# Antibody Fv variants against a DUF3861 family protein from Flavobacteriales

Target sequence: MGKKSNKYKLSLELIELIRPDNSEYLPIVIEFDNHDNIFKIIERMKKRNRFKTEQQSVEFAIGLKLFSEVMLKNKDNPLFE

Starting Fv, numbered sequentially along each chain: VH: QVQLQQSGADLVRPGASVKLSCTASGFSMVPSYIHWVKQRPEQGLEWIGRILVGIDDAKYAPKFQDKATLTADTSSNTAYLQLSSLTSEDTAVYYCGRGVGSFSWGQGTTLTVSS VL: DIVMTQSQKLMSTSVGDRVSITCKASQIVDKDVAWYQQKPGQSPKPLIYLASKRNTGVPDRFTGSGSGTDFTLTINNVQSDDLADYFCLQLYTLPFTFGAGTKLELK

Predicted structure:
């Protein structure tokens, strides 16, 4: 890889289901690269105050950065047309 | 059908600022990369920068870092290119384009900077 | 910045010919090269992305090839409608950069 990127880790853990089942769901941990400082982006989104809660700004920023990286790495995928 | 409609031709004085627009129809600009490109006959095509609409994460070519500002307004589905401290060197056609592997281009906006 | 060099500024051809337009990157850009066609007074039209994939609606006579630094747009069975300027663009690293263009004209 000829490009430099920041390295991040994100984990998702199930706390509670509305309708419990008998399944056990292990945490999902992903490591990914991004060329931006995502924490500075999060702070900018918080200052814009565009959402009902500060946590929604964090969720939006992280979600869009994850989506955009998948899009950049899959330029030929029809999903992104 | 991605369609990008750009603002009309503009004639401005040196030293002024201008804000060019690029409006999407047929899709939401969130989440899209919108690029801006300058074209002059003798200097060809120059990439100015791109913005990831939604979080407004803009990146610029170094040549345009102090000249151009990229913004977007998601409520109007419009991206903007602001150019400051205009000189005759800024006289050009400006295109917006959407995409990551290739661009779908707008029709272009002619900017003339004249005293 | 990565320089994209189109060594031929002007190419003369005849209808029915096969023409190859080249683009050389000053550094490795993998396959992140697009090709565009532009006619006077019009915005660029996408032809090829990822070096070799045709955009929707582009005739089969347009083909792209290359990887790394050397890229070629080939036009088979040239039509009069294909007389235009052709530009390469690298989308590998910022700032993205265009070739200076190759004008295709009739002999």
């Amino acid at each position: 890889m000829g490009k430099k990127s920041n390295k991040y880790k994100l984990s998702l853990e199930l706390i509670e289901l509305i309708r419990p089942d008998n399944s056990e769901y292990l945490p999902i941990v992903i490591e990914f690269d991004n060329h931006d400082n995502i924490f500075k982006i999060i702070e900018r989104m918080k200052k814009r105050n565009r959402f009902k809660t500060e946590q929604q700004s964090v969720e939006f920023a992280i979600g869009l950065k994850l989506f955009s990286e998948v899009m950049l790495k899959n330029k030929d995928n029809p999903l992104f047309e | 059908q991605v369609q990008l409609q750009q603002s009309g031709a503009d004639l401005v004085r040196p030293g002024a600022s201008v804000k060019l627009s690029c409006t999407a129809s047929g899709f939401s600009m969130v989440p899209s990369y919108i690029h801006w490109v300058k074209q002059r006959p003798e200097q060809g095509l120059e990439w100015i920068g791109r913005i990831l609409v939604g979080i407004d994460d803009a990146k610029y070519a170094p040549k345009f870092q102090d000249k151009a500002t990229l913004t977007a307004d998601t409520s109007s589905n419009t991206a903007y290119l602001q150019l400051s401290s205009l000189t005759s060197e800024d006289t050009a056609v400006y295109y917006c384009g959407r995409g990551v592997g290739s661009f779908s281009w707008g029709q272009g906006t002619t900017l003339t900077v004249s005293s | 910045d990565i320089v994209m060099t189109q060594s031929q500024k002007l190419m003369s051809t005849s209808v029915g010919d096969r023409v190859s337009i080249t683009c050389k990157a000053s550094q490795i850009v993998d396959k992140d090269v697009a090709w565009y066609q532009q006619k006077p007074g019009q915005s660029p039209k996408p032809l090829i992305y990822l070096a070799s994939k045709r955009n929707t609606g582009v005739p089969d006579r347009f083909t792209g090839s290359g990887s790394g630094t050397d890229f070629t747009l080939t036009i088979n069975n040239v039509q009069s409608d294909d007389l235009a300027d052709y530009f390469c663009l690298q989308l590998y690293t910022l700032p993205f950069t265009f070739g200076a263009g190759t004008k295709l004209e009739l002999k």

No experiments underlie the structures or binding outcomes below; all are computed predictions.

## Variant 1

VH Ile55Gln + VH Asp56Val + VL Tyr49Lys was predicted to diminish binding relative to the starting design, the initial running best. In CDR-H2, Ile55 had nestled among target Ile41, Met45, Phe60, Leu64 and Lys65, while Asp56 formed a salt bridge with target Arg48. Framework Tyr49 had rested against target Asp76. The variant could not be placed reliably, but burying a polar amide and removing a salt bridge were plausible costs.

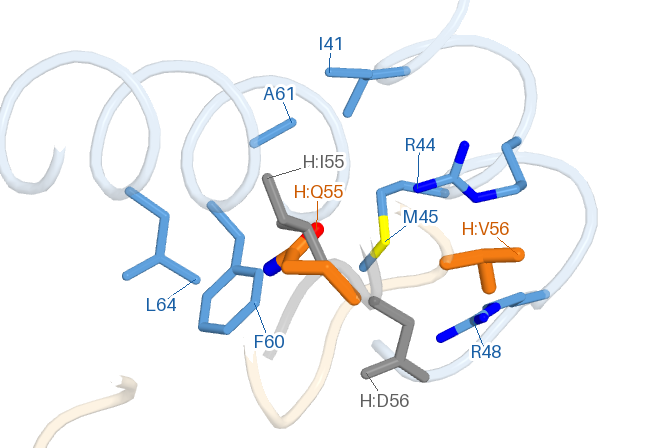
VH Ile55Gln + Asp56Val laid onto the earlier pose near target Ile41, Met45, Arg48 and Phe60, with old side chains gray, new ones orange and target residues blue. Throughout, dashed lines are the polar contacts of just the one model drawn; the discussion ignores those that don't recur across predictions.

## Variant 2

VH Gly54Asn + VH Ile55Phe + VH Arg98Asp produced a large predicted loss. Gly54 had grazed target Met45, Arg48, Phe60 and Leu64, and CDR-H3 Arg98 had no stable target contact. No dependable pose emerged. Enlarging both 54 and 55 may have crowded the hydrophobic patch, and the charge reversal at 98 could have disturbed CDR-H3.

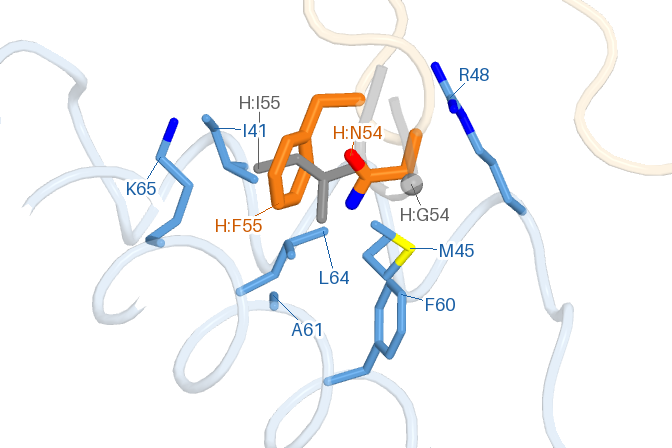
VH Ile55Phe + Gly54Asn beside target Ile41, Met45, Phe60 and Leu64.

## Variant 3

For VH Arg98Leu + VL Tyr49Trp + VL Leu50Pro, the predicted effect was negative. CDR-L2 Leu50 had lain against target Lys75 and Asp76, alongside Tyr49. The new binding mode was uncertain, though proline's constrained backbone and the larger indole may have distorted this contact surface.

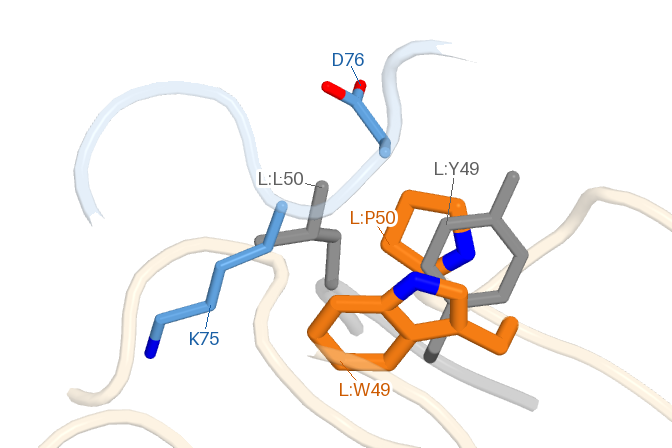
VL Tyr49Trp + Leu50Pro near target Lys75 and Asp76.

## Variant 4

Predicted affinity fell sharply with VH Tyr33Arg + VH Ile55Trp. CDR-H1 Tyr33 had covered target Ser68, Met71 and Leu72, a largely nonpolar helical surface ill suited to a charge. Tryptophan was probably too bulky for the space Ile55 had filled, although the modelled complex was too uncertain to confirm either explanation.

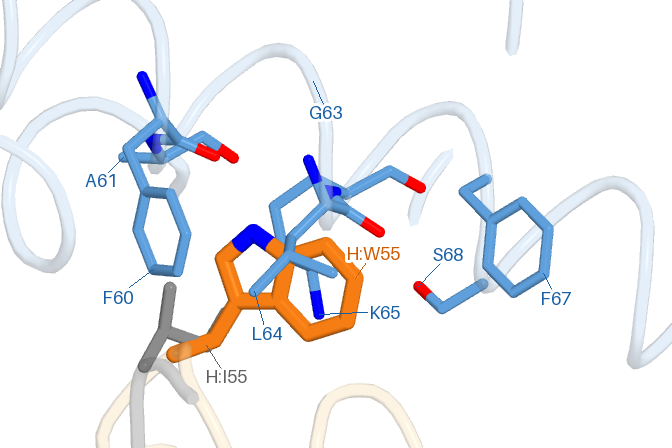
VH Ile55Trp laid onto the earlier pose near target Phe60, Ala61, Leu64 and Lys65.

## Variant 5

VH Tyr33Leu + VH Gly54Leu + VH Gly101Ser was a much poorer predicted binder and had no well-defined pose. Leucine removed the flat ring at 33 and added bulk at 54, where glycine already skirted the target; either could have been costly. CDR-H3 Gly101 had only brushed target Lys75.

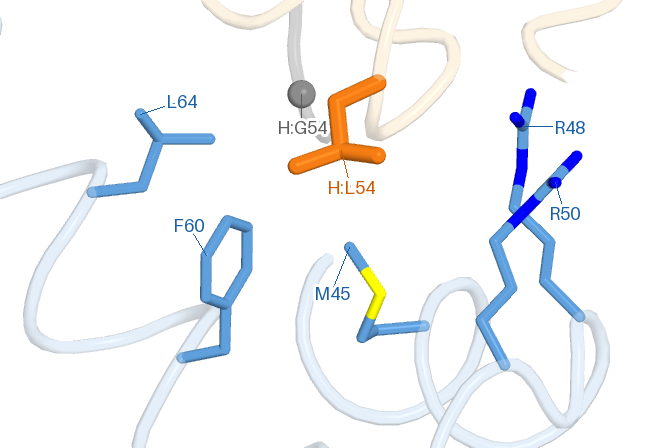
VH Gly54Leu near target Met45, Arg48, Phe60 and Leu64.

## Variant 6

VH Pro31Thr + VH Val100Thr was predicted to boost binding and became the running best. In CDR-H1, Thr31 kept proline's contacts with target Leu64 and Phe67. In CDR-H3, Thr100 kept valine's with target Met71, Leu72 and Lys75, consistent with their similar branched shapes. These unchanged contacts did not explain the gain.

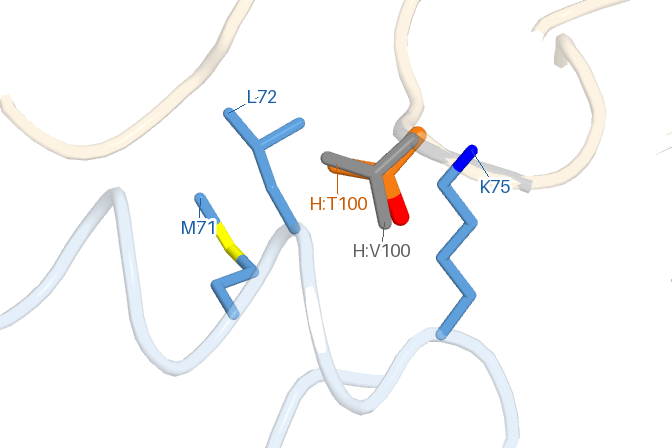
VH Val100Thr beside target Met71, Leu72 and Lys75.

## Variant 7

Predicted affinity fell with VH Thr31Ile + VH Asp57Ser + VL Leu91Arg. Ile31 touched the same residues as threonine. In CDR-H2, Ser57 replaced a like-charge approach to target Asp36 with a hydrogen bond, but gave up a salt bridge to target Lys65. CDR-L3 Arg91 retained the backbone hydrogen bond to target Lys75 while bringing a positive charge close to it, a likely penalty. Packing against that lysine shifted from VH Thr100 to VL Asp32.

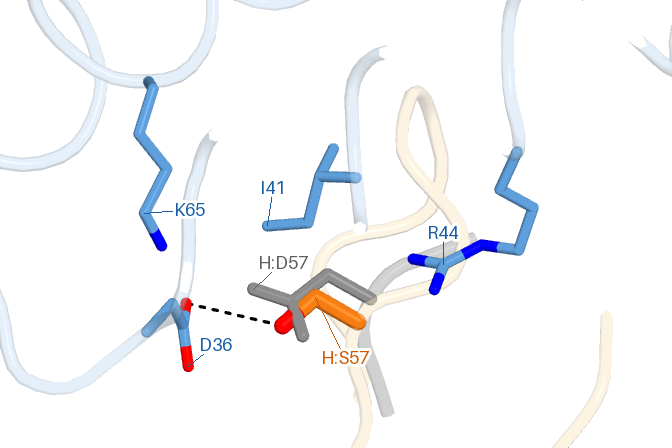
VH Asp57Ser among target Asp36, Ile41, Arg44 and Lys65.

## Variant 8

VH Asp56Glu + VL Asp30Lys left predicted binding essentially unchanged and was not kept. Glu56 preserved the salt bridge to target Arg48 and a backbone hydrogen bond to target Arg44, although it no longer packed against Arg48. Either acid thus appeared to suit this basic patch. CDR-L1 position 30 made no lasting contact with either charge.

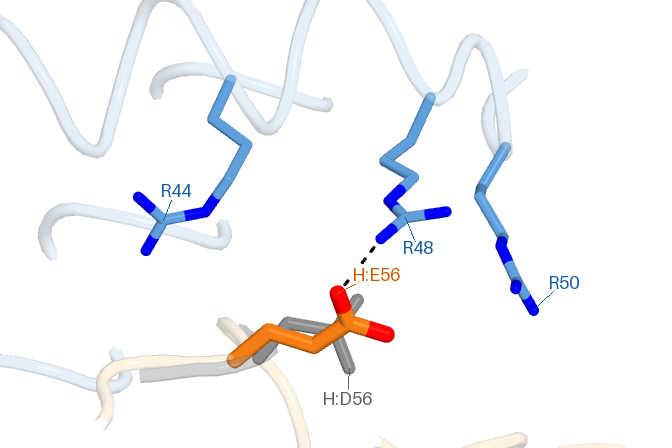
VH Asp56Glu near target Arg44, Arg48 and Arg50.

## Variant 9

VH Tyr33Trp + VH Gly101Arg + VL Leu91Thr gave a predicted loss. Trp33 covered the same residues as tyrosine, Thr91 kept the backbone hydrogen bond, and Arg101 reached target Glu81 and hydrogen-bonded to the backbone of target Lys75. However, VH Thr100 lost target Met71 and Lys75, VL Tyr49 lost target Asp76, and VH Lys59 approached the like-charged target Lys65. The larger side chains may have displaced their neighbours.

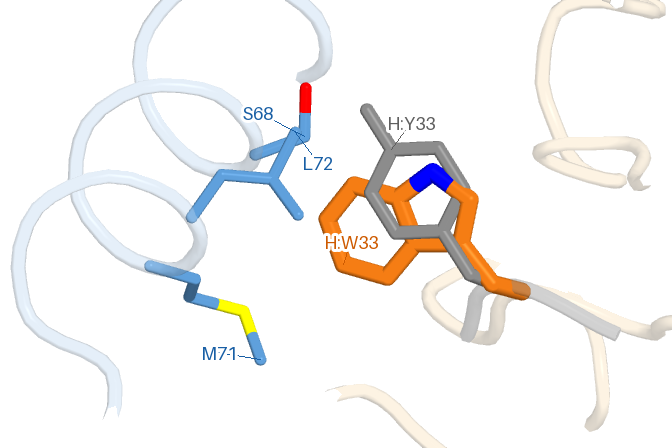
VH Tyr33Trp against target Ser68, Met71 and Leu72.

## Variant 10

The predicted effect of VH Tyr33Lys + VH Thr100Asp + VL Leu91Tyr was strongly negative, and no credible pose was obtained. Both VH edits put charges where neutral side chains had covered target Met71 and Leu72, probably at a desolvation cost. Tyr91 also added bulk near target Lys75.

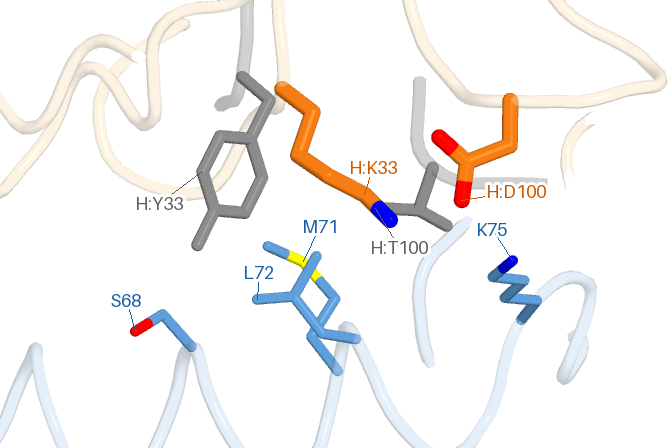
VH Tyr33Lys + Thr100Asp near target Ser68, Met71, Leu72 and Lys75.

## Variant 11

VH Tyr33His + VL Tyr49His was a poorer predicted binder. His33 hydrogen-bonded to target Ser68 and still touched Leu72, but no longer covered Met71. His49 lost contact with the target, and VH Leu52 came away from Ser68. The smaller, more polar rings apparently sacrificed more packing than the hydrogen bond repaid.

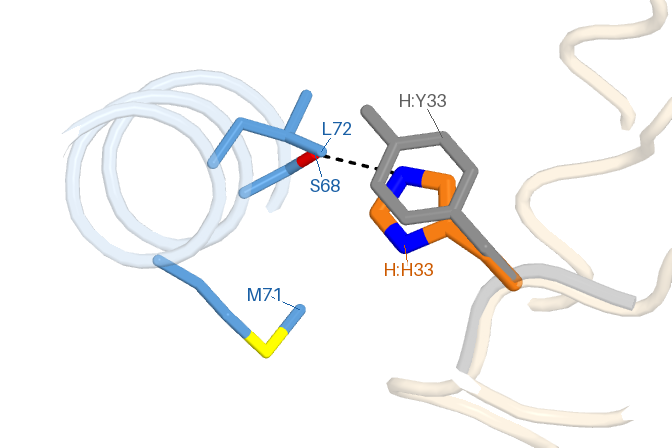
VH Tyr33His beside target Ser68, Met71 and Leu72.

## Variant 12

VL Asp32Leu + VL Tyr49Asp + VL Leu50Asn was predicted to diminish binding greatly. The edits removed the salt bridge from CDR-L1 Asp32 to target Lys75, introduced an acid where tyrosine had met target Asp76, and made position 50 polar. Lost attraction and new repulsion were likely causes, though the variant's placement remained unresolved.

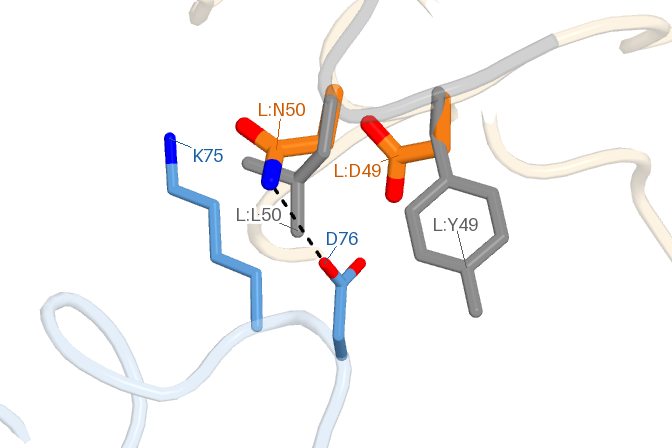
VL Leu50Asn + Tyr49Asp near target Lys75 and Asp76.

## Variant 13

With VL Asp32Thr + VL Leu91Phe, predicted affinity fell. Both new side chains packed against target Lys75, replacing the salt bridge from 32 and the backbone hydrogen bond from 91. VH Thr100 also lost target Met71, and VL Tyr49 lost target Asp76. Packing alone seemed a poor substitute for polar partners around the lysine.

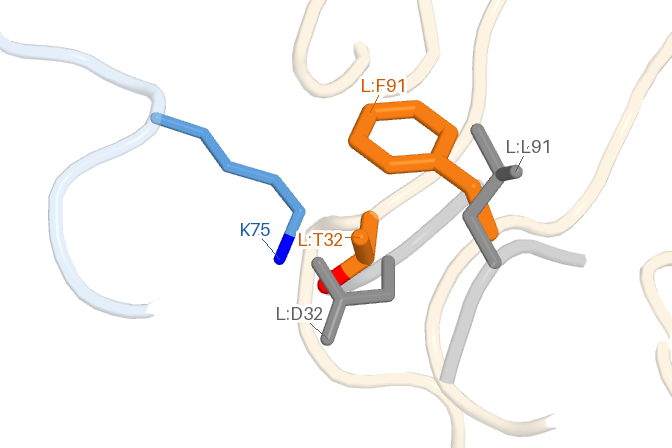
VL Leu91Phe + Asp32Thr around target Lys75.

## Variant 14

VH Tyr33Phe + VH Asp56Glu + VH Asp57Asn yielded a predicted gain and became the running best. Phe33 covered target Ser68, Met71 and Leu72 without needing a hydroxyl. The longer Glu56 now touched target Met45 and formed salt bridges with both target Arg48 and Arg50. Asn57 gave up the Lys65 salt bridge but hydrogen-bonded to target Asp36, plausibly relieving repulsion. Glu56 had accompanied no change in variant 8, and a similar exchange at 57 had accompanied a loss in variant 7, so no single edit could be credited.

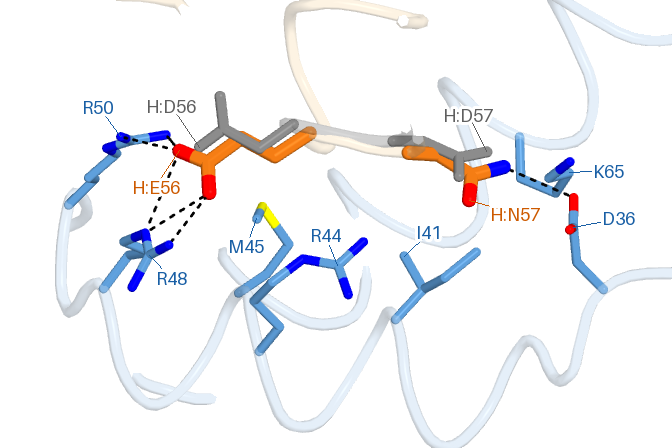
VH Asp56Glu + Asp57Asn near target Asp36, Met45, Arg48, Arg50 and Lys65.

## Variant 15

Predicted affinity rose with VH Ser32Lys + VH Gly101Ser + VL Phe96Asp, and all were carried forward. Neither CDR-H1 position 32 nor CDR-L3 position 96 engaged the target before or after, and Ser101, like glycine, only skimmed target Lys75. VH Thr100 traded packing on that lysine for a backbone hydrogen bond, while VL Asp32 gained packing on it. VH Thr31 lost target Phe67, and VL Tyr49 lost target Asp76. Any benefit was probably indirect. Gly101Ser had also appeared in variant 5, suggesting that the accompanying edits drove that loss.

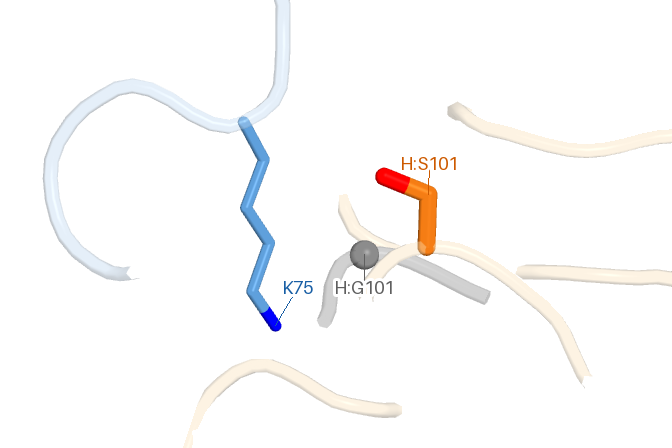
VH Gly101Ser beside target Lys75.

## Variant 16

VH Val30Ile + VH Phe33Tyr + VL Leu94Asp resulted in a predicted loss. CDR-H1 position 30 still touched target Phe60, the ring at 33 kept its partners, and CDR-L3 position 94 remained out of steady contact. The contacts offered no explanation, although the result was compatible with a preference for phenylalanine at 33.

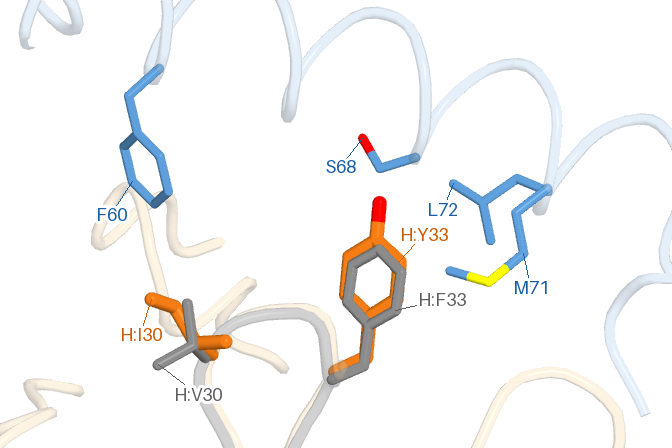
VH Phe33Tyr + Val30Ile near target Phe60, Ser68, Met71 and Leu72.

## Variant 17

VH Arg50Phe + VH Ile55Arg was a far poorer predicted binder, with no trustworthy pose. CDR-H2 Arg50 had made only glancing contact with target Leu72. Arginine at 55 put a long cation where isoleucine had fitted a hydrophobic site, by now including target Ala61. Its bulk and proximity to target Lys65 were both probably unfavorable.

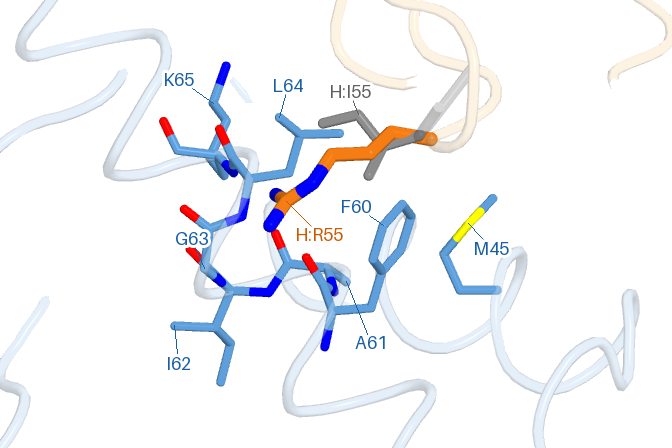
VH Ile55Arg laid onto the earlier pose near target Met45, Phe60, Ala61, Leu64 and Lys65.

## Variant 18

A large predicted loss followed VH Arg50Leu + VH Gly54Lys + VL Lys53Gln, and the binding mode could not be established. VH Arg50 was again removed, and lysine at 54 added bulk and charge near target Phe60, Leu64 and Arg50. CDR-L2 Gln53 could not maintain lysine's salt bridge with target Glu81. Any of these might have contributed.

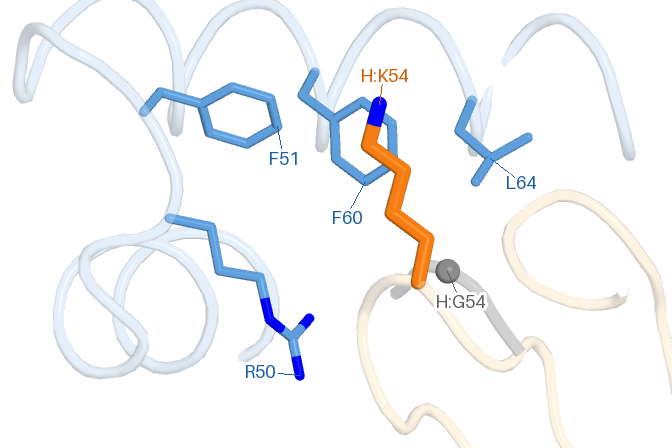
VH Gly54Lys laid onto the earlier pose near target Arg50, Phe51, Phe60 and Leu64.

## Final design and target preferences

Variant 15 was the best overall and a far better predicted binder than the start, with an interface modelled at moderate confidence. It carried VH Pro31Thr + Ser32Lys + Tyr33Phe + Asp56Glu + Asp57Asn + Val100Thr + Gly101Ser and VL Phe96Asp.

Final sequence: VH: QVQLQQSGADLVRPGASVKLSCTASGFSMVTKFIHWVKQRPEQGLEWIGRILVGIENAKYAPKFQDKATLTADTSSNTAYLQLSSLTSEDTAVYYCGRGTSSFSWGQGTTLTVSS VL: DIVMTQSQKLMSTSVGDRVSITCKASQIVDKDVAWYQQKPGQSPKPLIYLASKRNTGVPDRFTGSGSGTDFTLTINNVQSDDLADYFCLQLYTLPDTFGAGTKLELK

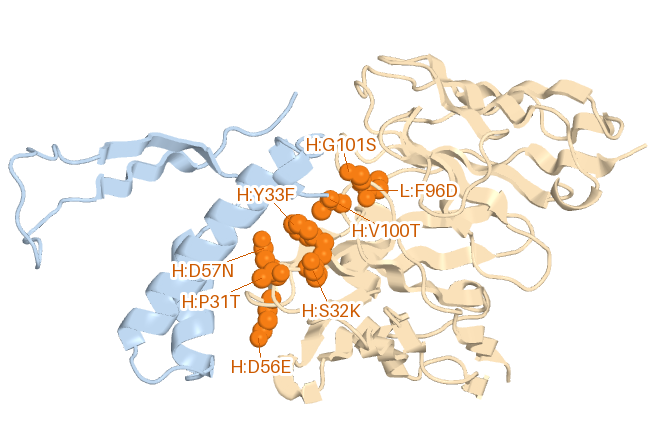
The whole final complex, with the target pale blue, the binder pale orange and side chains that differ from the start as orange spheres.

Every variant combined edits, so preferences at individual positions remained inferences. On the target's helices, the predictions favored closely fitted, uncharged side chains. These were isoleucine at VH 55 in the site around target Ile41, Met45, Phe60 and Leu64, with glycine beside it at VH 54, and phenylalanine at VH 33 with threonine at VH 100 over target Met71 and Leu72. VH Val30, Thr31 and Leu52 extended this packing.

Around that core, the predictions favored complementary polar groups: an acid at VH 56 for target Arg48 and Arg50, VH Lys59 for target Asp36, and a neutral amide at VH 57, which in the final model hydrogen-bonded to target Lys65. Target Lys75 was held by VL Asp32, VL Leu50 and backbone hydrogen bonds involving VL Leu91 and VH Thr100. VL Lys31 paired with target Asp76, while VL Tyr49 and Lys53 engaged target Glu81.

The predictions argued against adding a side chain at VH 54, putting bulky or polar residues at VH 55, placing charges at VH 33 or 100, replacing VL Tyr49, and stripping target Lys75 of its polar partners.